# Substitutions in a minibinder against a putative pre-16S rRNA nuclease

The target is a bacterial putative pre-16S rRNA nuclease.

Target sequence: MEVHETRSLGLDIGDKRIGVALSDPQGILASPFTIINCKNETADIEAIINIISQHQVERIVVGLPRSMDGSLGKQAEKVKAFVQKLCSQTKVPVEFRDERLSTVSAKRLMQAANAKKPRKKARDDAVAAAIILQGYLDEGHFSPLK

Starting binder sequence: SAEEMREILLRILLNTAQEMLMKNAEDYDDDDDDEEAIRIFERAQDAAIKMVKRYISEFDEWAEQQ

Modelled complex:
């Protein structure tokens, strides 16, 4: 069985929670997967490593918050530091994606999240991770339906 | 054009699939080792992708006849 079983992982790293999304093996759809409630850096990274192993993740996409003027703020430096630690514990490559590039697609996903039936435990952080990952997939990195 | 209609349809299908797959995003659970839960998520995502592909294929067959 084959490399088409590998997935991409999307992360929205915050101080209190990490939103997690997973792609399908063909790189068509990013789906909200789970939320990690942050305990400490070591435990948080271990949770990510477990997800990587369980879902055969071979690419990680991390949202990188930027100020409106395009500069990196204190939160972006925290995200980079976390990712540096994560990279020391996995060989899976990590790419950053600018969260400001969440555009019309992000608005549509947020509107869909307000559907008639409320979603229990669906959190903005997991949806944000899916928006980040979907943007990466849409940019032609893998797009068999395009 | 048919290409513009196809892009609109694909966007609608992907948004719909994502909405259908939106699960309760629960706190990270130590039971994430549960092979059945992993397979349920992956099967649901695979099924949604198959549906998207089926509808797009039907559109393409229709468009070929125009």

Every structure and every effect on binding here is a computer prediction, not a measurement.

## Candidate 1

Q: Do the binder substitutions alanine 17 to leucine and aspartate 33 to asparagine compromise predicted binding?

A: Yes, they do. One enlarges a first-helix side chain and the other removes a loop charge. Neither design docks reliably, so contacts cannot explain the decline. The start remains the running best.

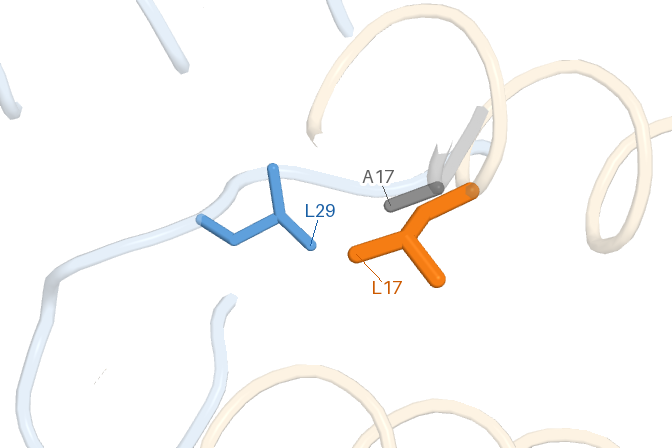
Alanine 17 to leucine near target Leu29, with the old side chain gray, the new one orange and the target blue. Only one of the repeated predictions is pictured each time, with dashes for its possible hydrogen bonds; a bond that most other predictions lack is treated as absent in the text.

## Candidate 2

Q: With arginine 6 to valine and aspartate 27 to leucine, would the binder hold on more firmly?

A: No, less firmly, by prediction. Both trade first-helix charges for hydrophobic groups, but the binder's placement stays too uncertain to say why that hurts. Neither is kept.

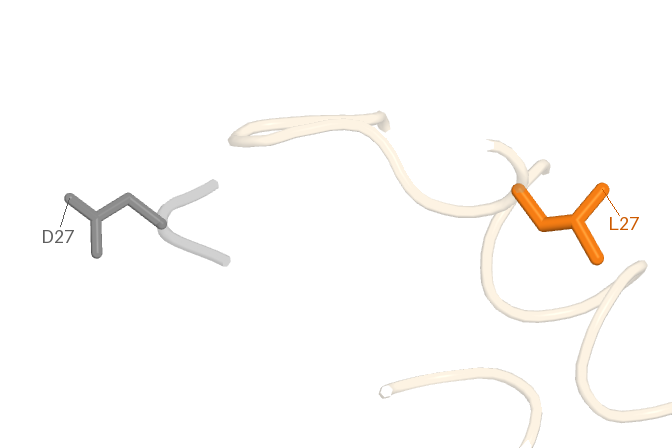
Aspartate 27 to leucine, with no target residue close enough to draw.

## Candidate 3

Q: Are alanine 25 to asparagine and isoleucine 38 to tyrosine worth keeping?

A: Not especially; predicted binding barely changes. An amide on the first helix and an aromatic ring on the second leave the docking unresolved, and the start stands.

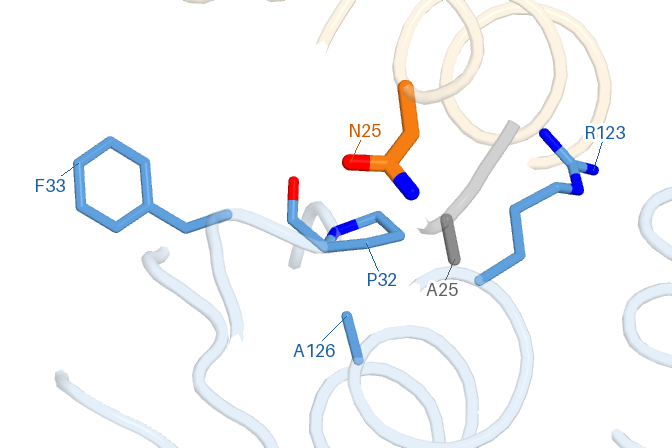
Alanine 25 to asparagine near target Pro32, Phe33, Arg123 and Ala126.

## Candidate 4

Q: Does methionine 22 to aspartate cost anything in binding?

A: Yes, predicted binding drops, and the substitution is discarded. Aspartate is short, charged and poor at supporting a helix, which may matter here, though there are no dependable contacts to check.

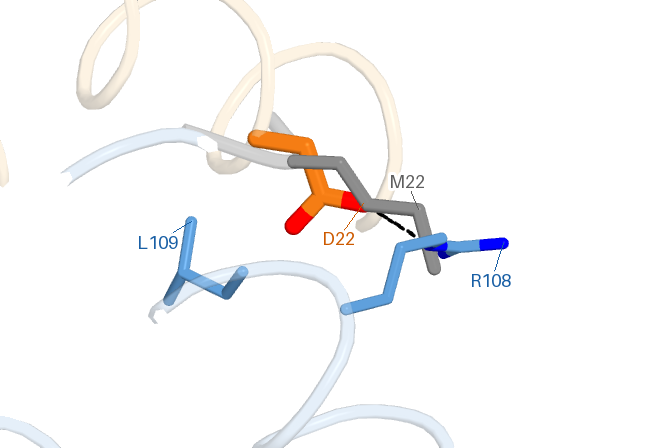
Methionine 22 to aspartate near target Arg108 and Leu109.

## Candidate 5

Q: Any binding benefit from leucine 21 to proline?

A: None; it is a predicted liability and is dropped. The docking is still uncertain, but proline lacks the backbone hydrogen that a helix needs and plausibly distorts the first helix.

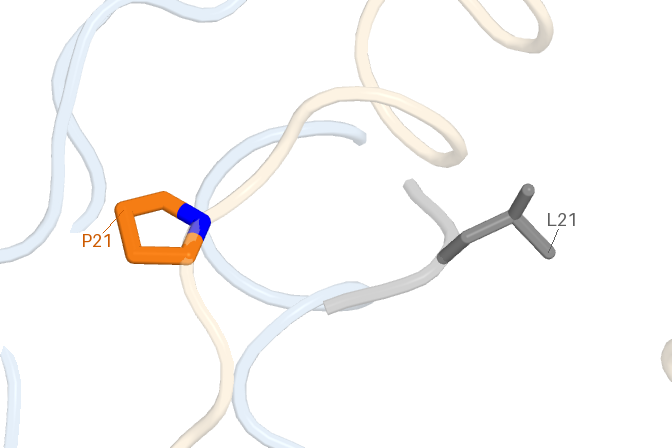
Leucine 21 to proline, with no target residue within drawing range.

## Candidate 6

Q: Would alanine 25 to tyrosine be preferred over the running best?

A: Yes, it is predicted to bind better and becomes the running best. The binder now settles into a definite position, with Tyr25 of its first helix against target Pro32, Arg123 and Ala126. The broad ring probably anchors it by covering surface that neither alanine nor asparagine can span.

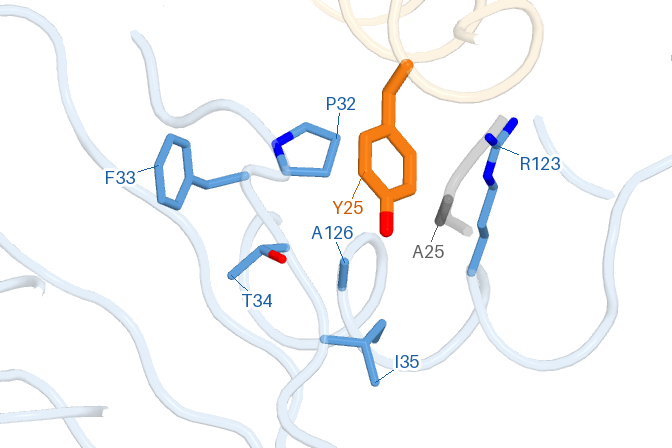
Alanine 25 to tyrosine among target Pro32, Phe33, Arg123 and Ala126.

## Candidate 7

Q: Do phenylalanine 41 to tryptophan and glutamine 45 to valine compromise binding?

A: Yes, predicted binding weakens, and both are rejected. On the second helix, Phe41 rests against target Leu22, Ser31 and Phe33, while Gln45 hydrogen-bonds to target Arg7, Ser31 and the Leu22 backbone. The candidate no longer docks reliably. Valine cannot form those side-chain bonds and tryptophan may be too large; either could be responsible.

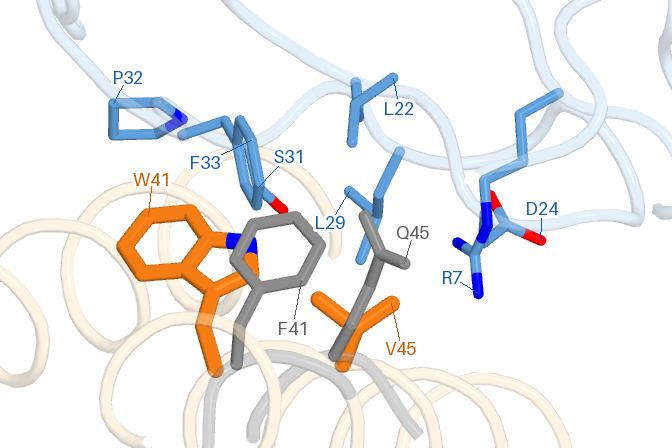
Phenylalanine 41 to tryptophan and glutamine 45 to valine, overlaid beside target Arg7, Leu22, Ser31 and Phe33.

## Candidate 8

Q: Would glutamate 19 to phenylalanine and isoleucine 49 to leucine give a firmer hold?

A: Yes, firmer in the prediction, and both carry forward. Glu19 lies against target Leu109, whereas Phe19 meets Ala113; binder Gln18 also leaves Leu109. Leu49 keeps isoleucine's contacts with target Asp24, Ile28 and Leu29. A ring plausibly suits the nonpolar stretch of target helix better than a charge does, though neither substitution is tested alone.

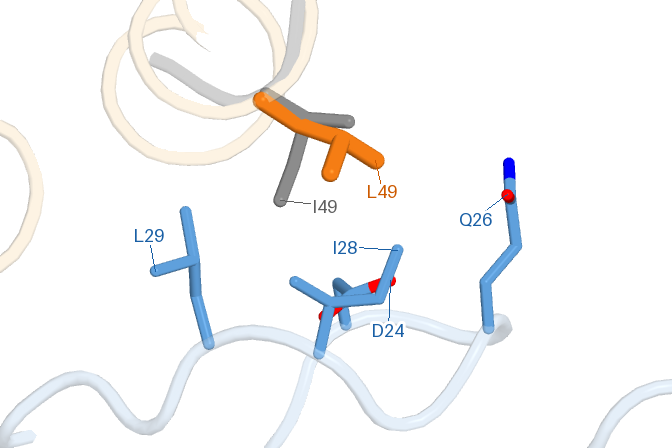
Isoleucine 49 to leucine beside target Asp24, Gln26, Ile28 and Leu29.

## Candidate 9

Q: If adopted, would leucine 14 to phenylalanine and lysine 53 to arginine be worth keeping?

A: No, predicted binding declines sharply. Leu14 only grazes target Ile28 and Leu29, while Phe14 presses against Ile28. Arg53 preserves lysine's hydrogen bond to target Gln26. Elsewhere, binder Gln45 nestles against target Ser31, but binder Leu10 loses target Leu145. The ring may displace the first helix, though these shifts hardly explain so large a fall.

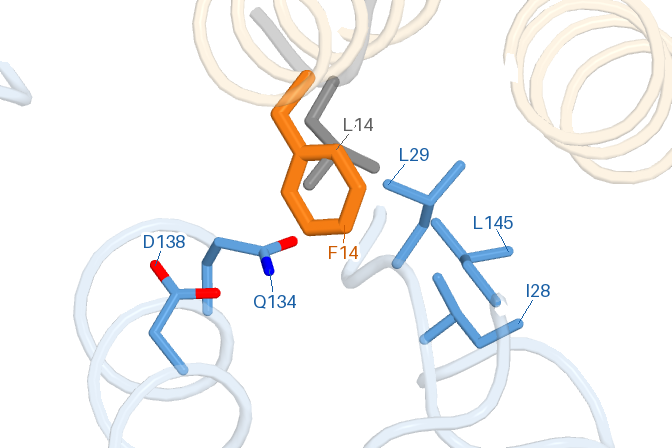
Leucine 14 to phenylalanine near target Ile28, Leu29 and Leu145.

## Candidate 10

Q: Do glutamate 26 to lysine and aspartate 27 to threonine cost anything?

A: Yes, a great deal of predicted binding, so neither stays. Glu26 has a backbone hydrogen bond with target Arg123; Lys26 makes no lasting contact. Thr27, like aspartate, only skims the target. Binder Tyr28 loses its backbone bond to Arg123, and binder Asp30 its salt bridge. Making this segment less negative probably loosens its grip on the arginine.

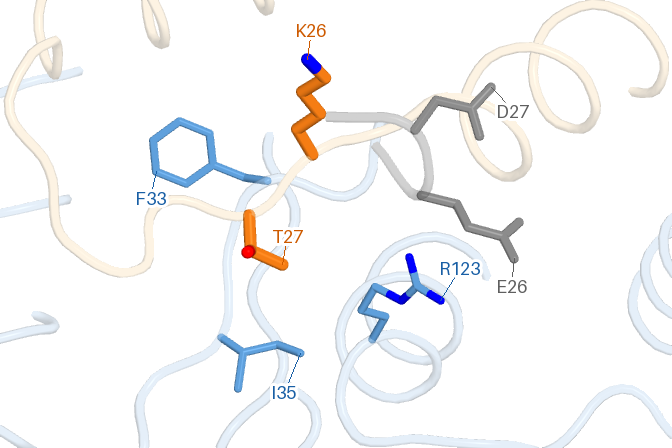
Glutamate 26 to lysine and aspartate 27 to threonine near target Phe33, Ile35 and Arg123.

## Candidate 11

Q: Any benefit from methionine 22 to isoleucine with leucine 49 to valine?

A: Yes, a predicted benefit, making this the running best. Ile22 keeps methionine's contact with target Val127 and adds Leu109. Val49 retains target Asp24 and Leu29 but gives up Ile28, which binder Lys53 picks up, and binder Ile38 reaches target Phe33. The compact, branched side chains may let both helices seat more closely, but their separate effects are unknown.

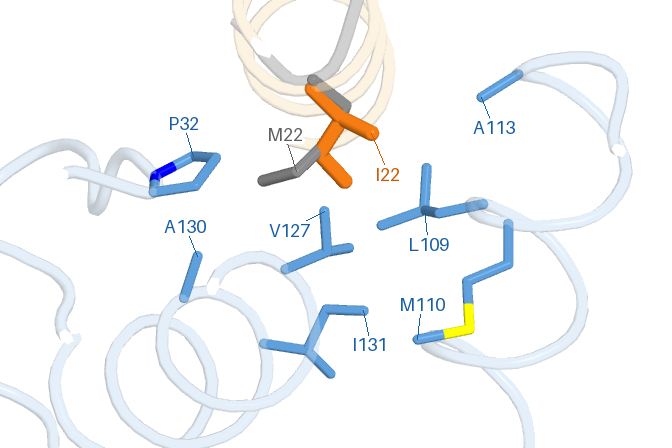
Methionine 22 to isoleucine among target Pro32, Leu109, Val127 and Ile131.

## Candidate 12

Q: Would valine 49 to phenylalanine be preferred for engaging the target?

A: No, the running best is predicted to bind far better. Phe49 leaves target Asp24 and Leu29 for Gln26 and Ile28, and binder Lys53 loses its hold on both of the latter. A new contact between binder Glu26 and target Arg119 does not compensate. This site accommodates isoleucine, leucine and valine, but a ring seems to crowd out the neighbouring lysine.

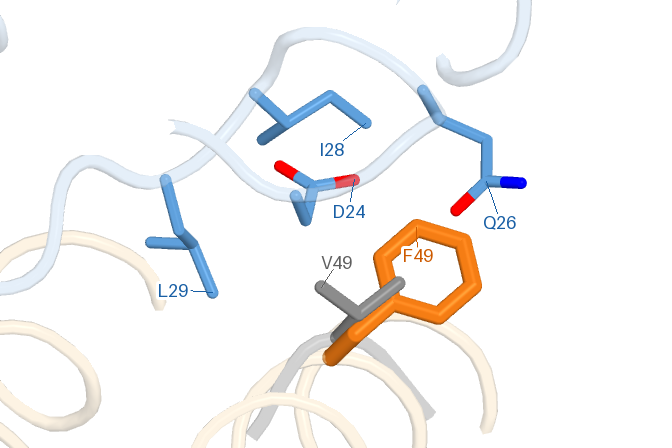
Valine 49 to phenylalanine beside target Asp24, Gln26, Ile28 and Leu29.

## Candidate 13

Q: Does glutamate 26 to glutamine compromise binding?

A: No, predicted binding is intact, but no better, so glutamate stays. Glutamine removes a negative charge close to target Asp124, keeps the backbone bond to Arg123, hydrogen-bonds to Asn114 and touches Val127. Meanwhile binder Ile22 loses target Leu109, perhaps offsetting the gains. The charge at this position appears dispensable.

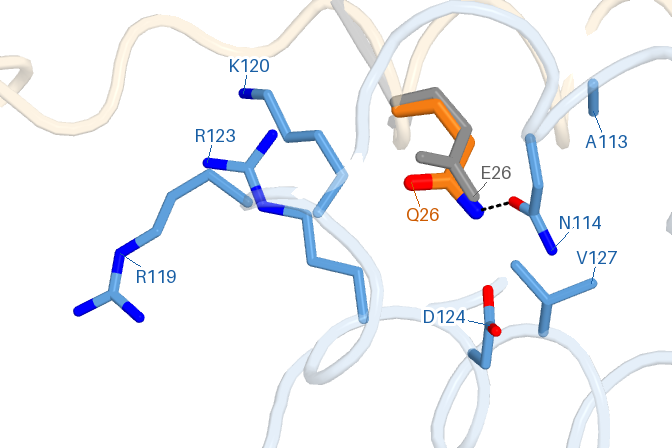
Glutamate 26 to glutamine near target Asn114, Arg123, Asp124 and Val127.

## Candidate 14

Q: Would glutamine 18 to methionine and alanine 48 to leucine hold the target more firmly?

A: No, less firmly in the model, and both are dropped. Gln18 hydrogen-bonds to the target's Ala30 backbone and touches Leu109 and Gln134. Met18 trades that bond and Leu109 for Leu29, Ala30 and Ile131. Position 48 merely brushes target Leu29 either way. Binder Lys23 and Gln45 gain contacts, but leaving a backbone group without its polar partner may cost more.

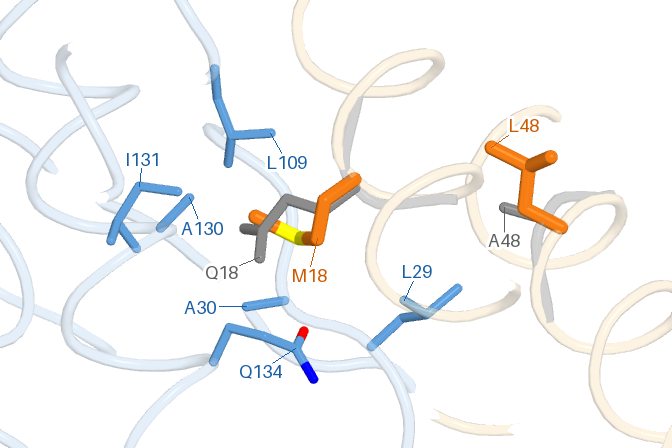
Glutamine 18 to methionine and alanine 48 to leucine near target Leu29, Ala30, Ile131 and Gln134.

## Candidate 15

Q: Are leucine 14 to phenylalanine and aspartate 30 to tyrosine worth adopting?

A: No, predicted binding declines. Phe14 exchanges target Leu29 for Ile28 and Leu145. In the loop, Tyr30 lies against target Phe33, and the salt bridge with Arg123 passes to binder Asp29. Binder Ile22 and Ile38 lose target Leu109 and Phe33, respectively. Phe14 again accompanies a decline, which casts suspicion on it without isolating it.

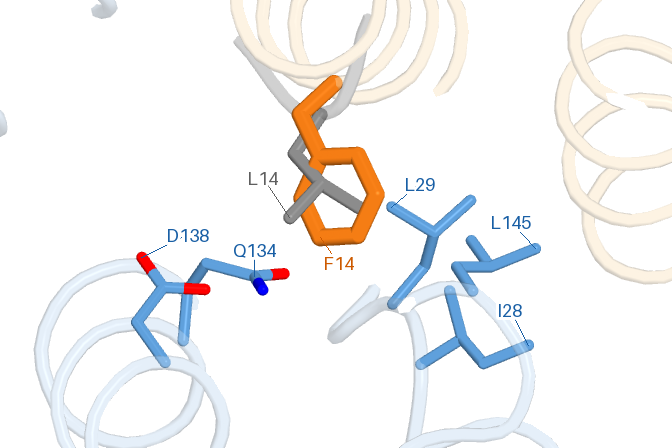
Leucine 14 to phenylalanine beside target Ile28, Leu29, Gln134 and Leu145.

## Candidate 16

Q: Is there a cost to leucine 21 to phenylalanine with glutamine 45 to glutamate?

A: Yes, a heavy predicted loss, and neither is kept. Phe21 retains target Ser31 but moves from Leu29 to Pro32, while binder Tyr25 loses target Pro32, Ala126 and Val127. Glu45 gains a salt bridge with target Arg7 and a bond to the Asp24 backbone, but forfeits those to Ser31 and the Leu22 backbone. Both a displaced tyrosine and rearranged hydrogen bonds could contribute.

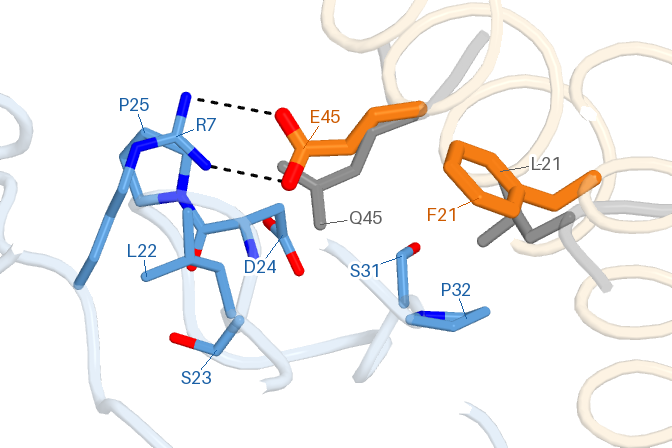
Glutamine 45 to glutamate and leucine 21 to phenylalanine near target Arg7, Leu22, Ser31 and Pro32.

## Candidate 17

Q: Any benefit from aspartate 32 to glutamate?

A: No benefit and no harm are predicted, so aspartate stays. This loop position keeps its charge and has no persistent target contact in either form. Binder Ile22 shifts from target Leu109 to Pro32, apparently without consequence.

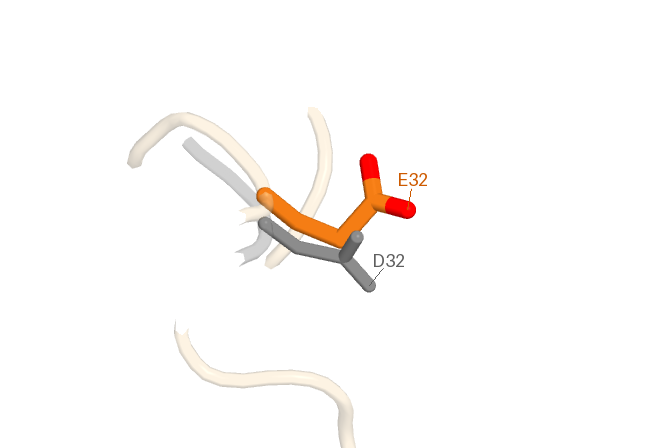
Aspartate 32 to glutamate, with no target residue near enough to show.

## Candidate 18

Q: Would phenylalanine 19 to methionine with leucine 21 to phenylalanine be preferred?

A: No, the running best is expected to bind much better. Phe19 covers target Leu109, Ala112 and Ala113; Met19 keeps only Ala112. Phe21 again moves onto target Pro32, and binder Tyr25 again loses Pro32 and Ala126, suggesting that the rings compete for space. New contacts, including a salt bridge from binder Glu42 to target Arg7, do not make up the loss.

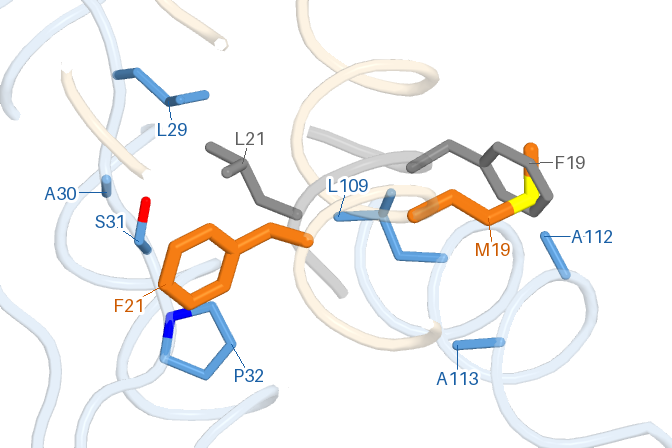
Leucine 21 to phenylalanine and phenylalanine 19 to methionine near target Pro32, Leu109, Ala112 and Ala113.

## Candidate 19

Q: Do glutamate 26 to tryptophan and alanine 48 to leucine compromise binding?

A: Yes, predicted binding suffers, and both are rejected. Trp26 keeps the backbone bond to target Arg123 and spreads over Asn114, Arg119, Arg123 and Val127. Leu48 still only grazes target Leu29, and binder Gln45 gains a bond to that residue's backbone. The contacts do not explain the decline, although Leu48 also appears in the weaker candidate 14.

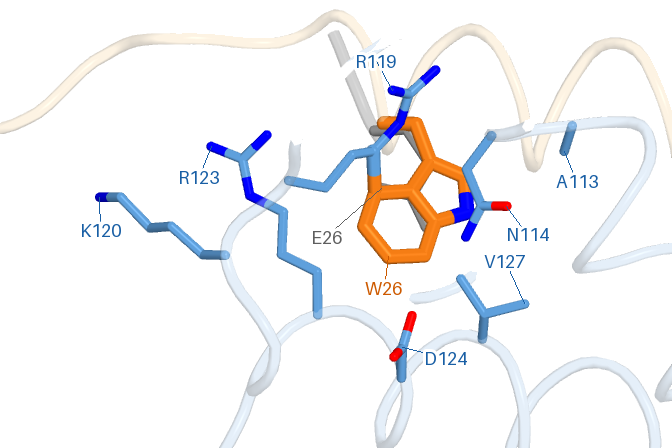
Glutamate 26 to tryptophan among target Asn114, Arg119, Arg123 and Val127.

## The best design

Candidate 11 is best overall, with a confidently modelled interface and far better predicted binding than the start. It carries glutamate 19 to phenylalanine, methionine 22 to isoleucine, alanine 25 to tyrosine and isoleucine 49 to valine.

Final binder sequence: SAEEMREILLRILLNTAQFMLIKNYEDYDDDDDDEEAIRIFERAQDAAVKMVKRYISEFDEWAEQQ

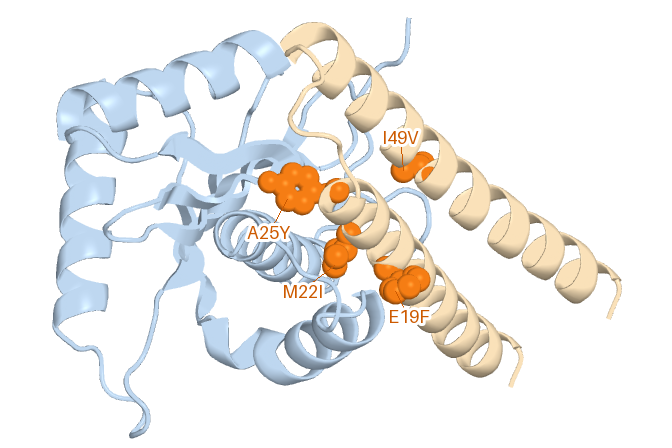
The final complex, with the target pale blue, the binder pale orange and side chains that differ from the start as orange spheres.

## What this target wants

The predictions favor an aromatic anchor at binder position 25, where tyrosine covers target Pro32, Arg123, Ala126 and Val127; this is the only improvement traced to a single substitution. Nearby, they favor hydrophobic Phe19 and Ile22 against the target's Leu109 patch, and leucines at 14 and 21 against its Leu29. On the second helix, the favored arrangement has Phe41 against target Leu22 and Phe33, and a modest aliphatic residue at 49 that leaves Lys53 room to reach target Gln26.

Polar partners also appear important. The best models use binder Gln18 and Gln45 to satisfy target backbone groups, and hold target Arg123 with backbone bonds from positions 26 and 28 and a salt bridge from Asp30. Glutamine at 26 and glutamate at 32 are tolerated.

The predictions disfavor proline at 21, aspartate at 22 and phenylalanine at 49. Paired substitutions also warn, less directly, against phenylalanine at 14 or 21, leucine at 48, lysine at 26 and replacing either interface glutamine. Above all, they favor side chains that fit without displacing binder Tyr25 or Lys53.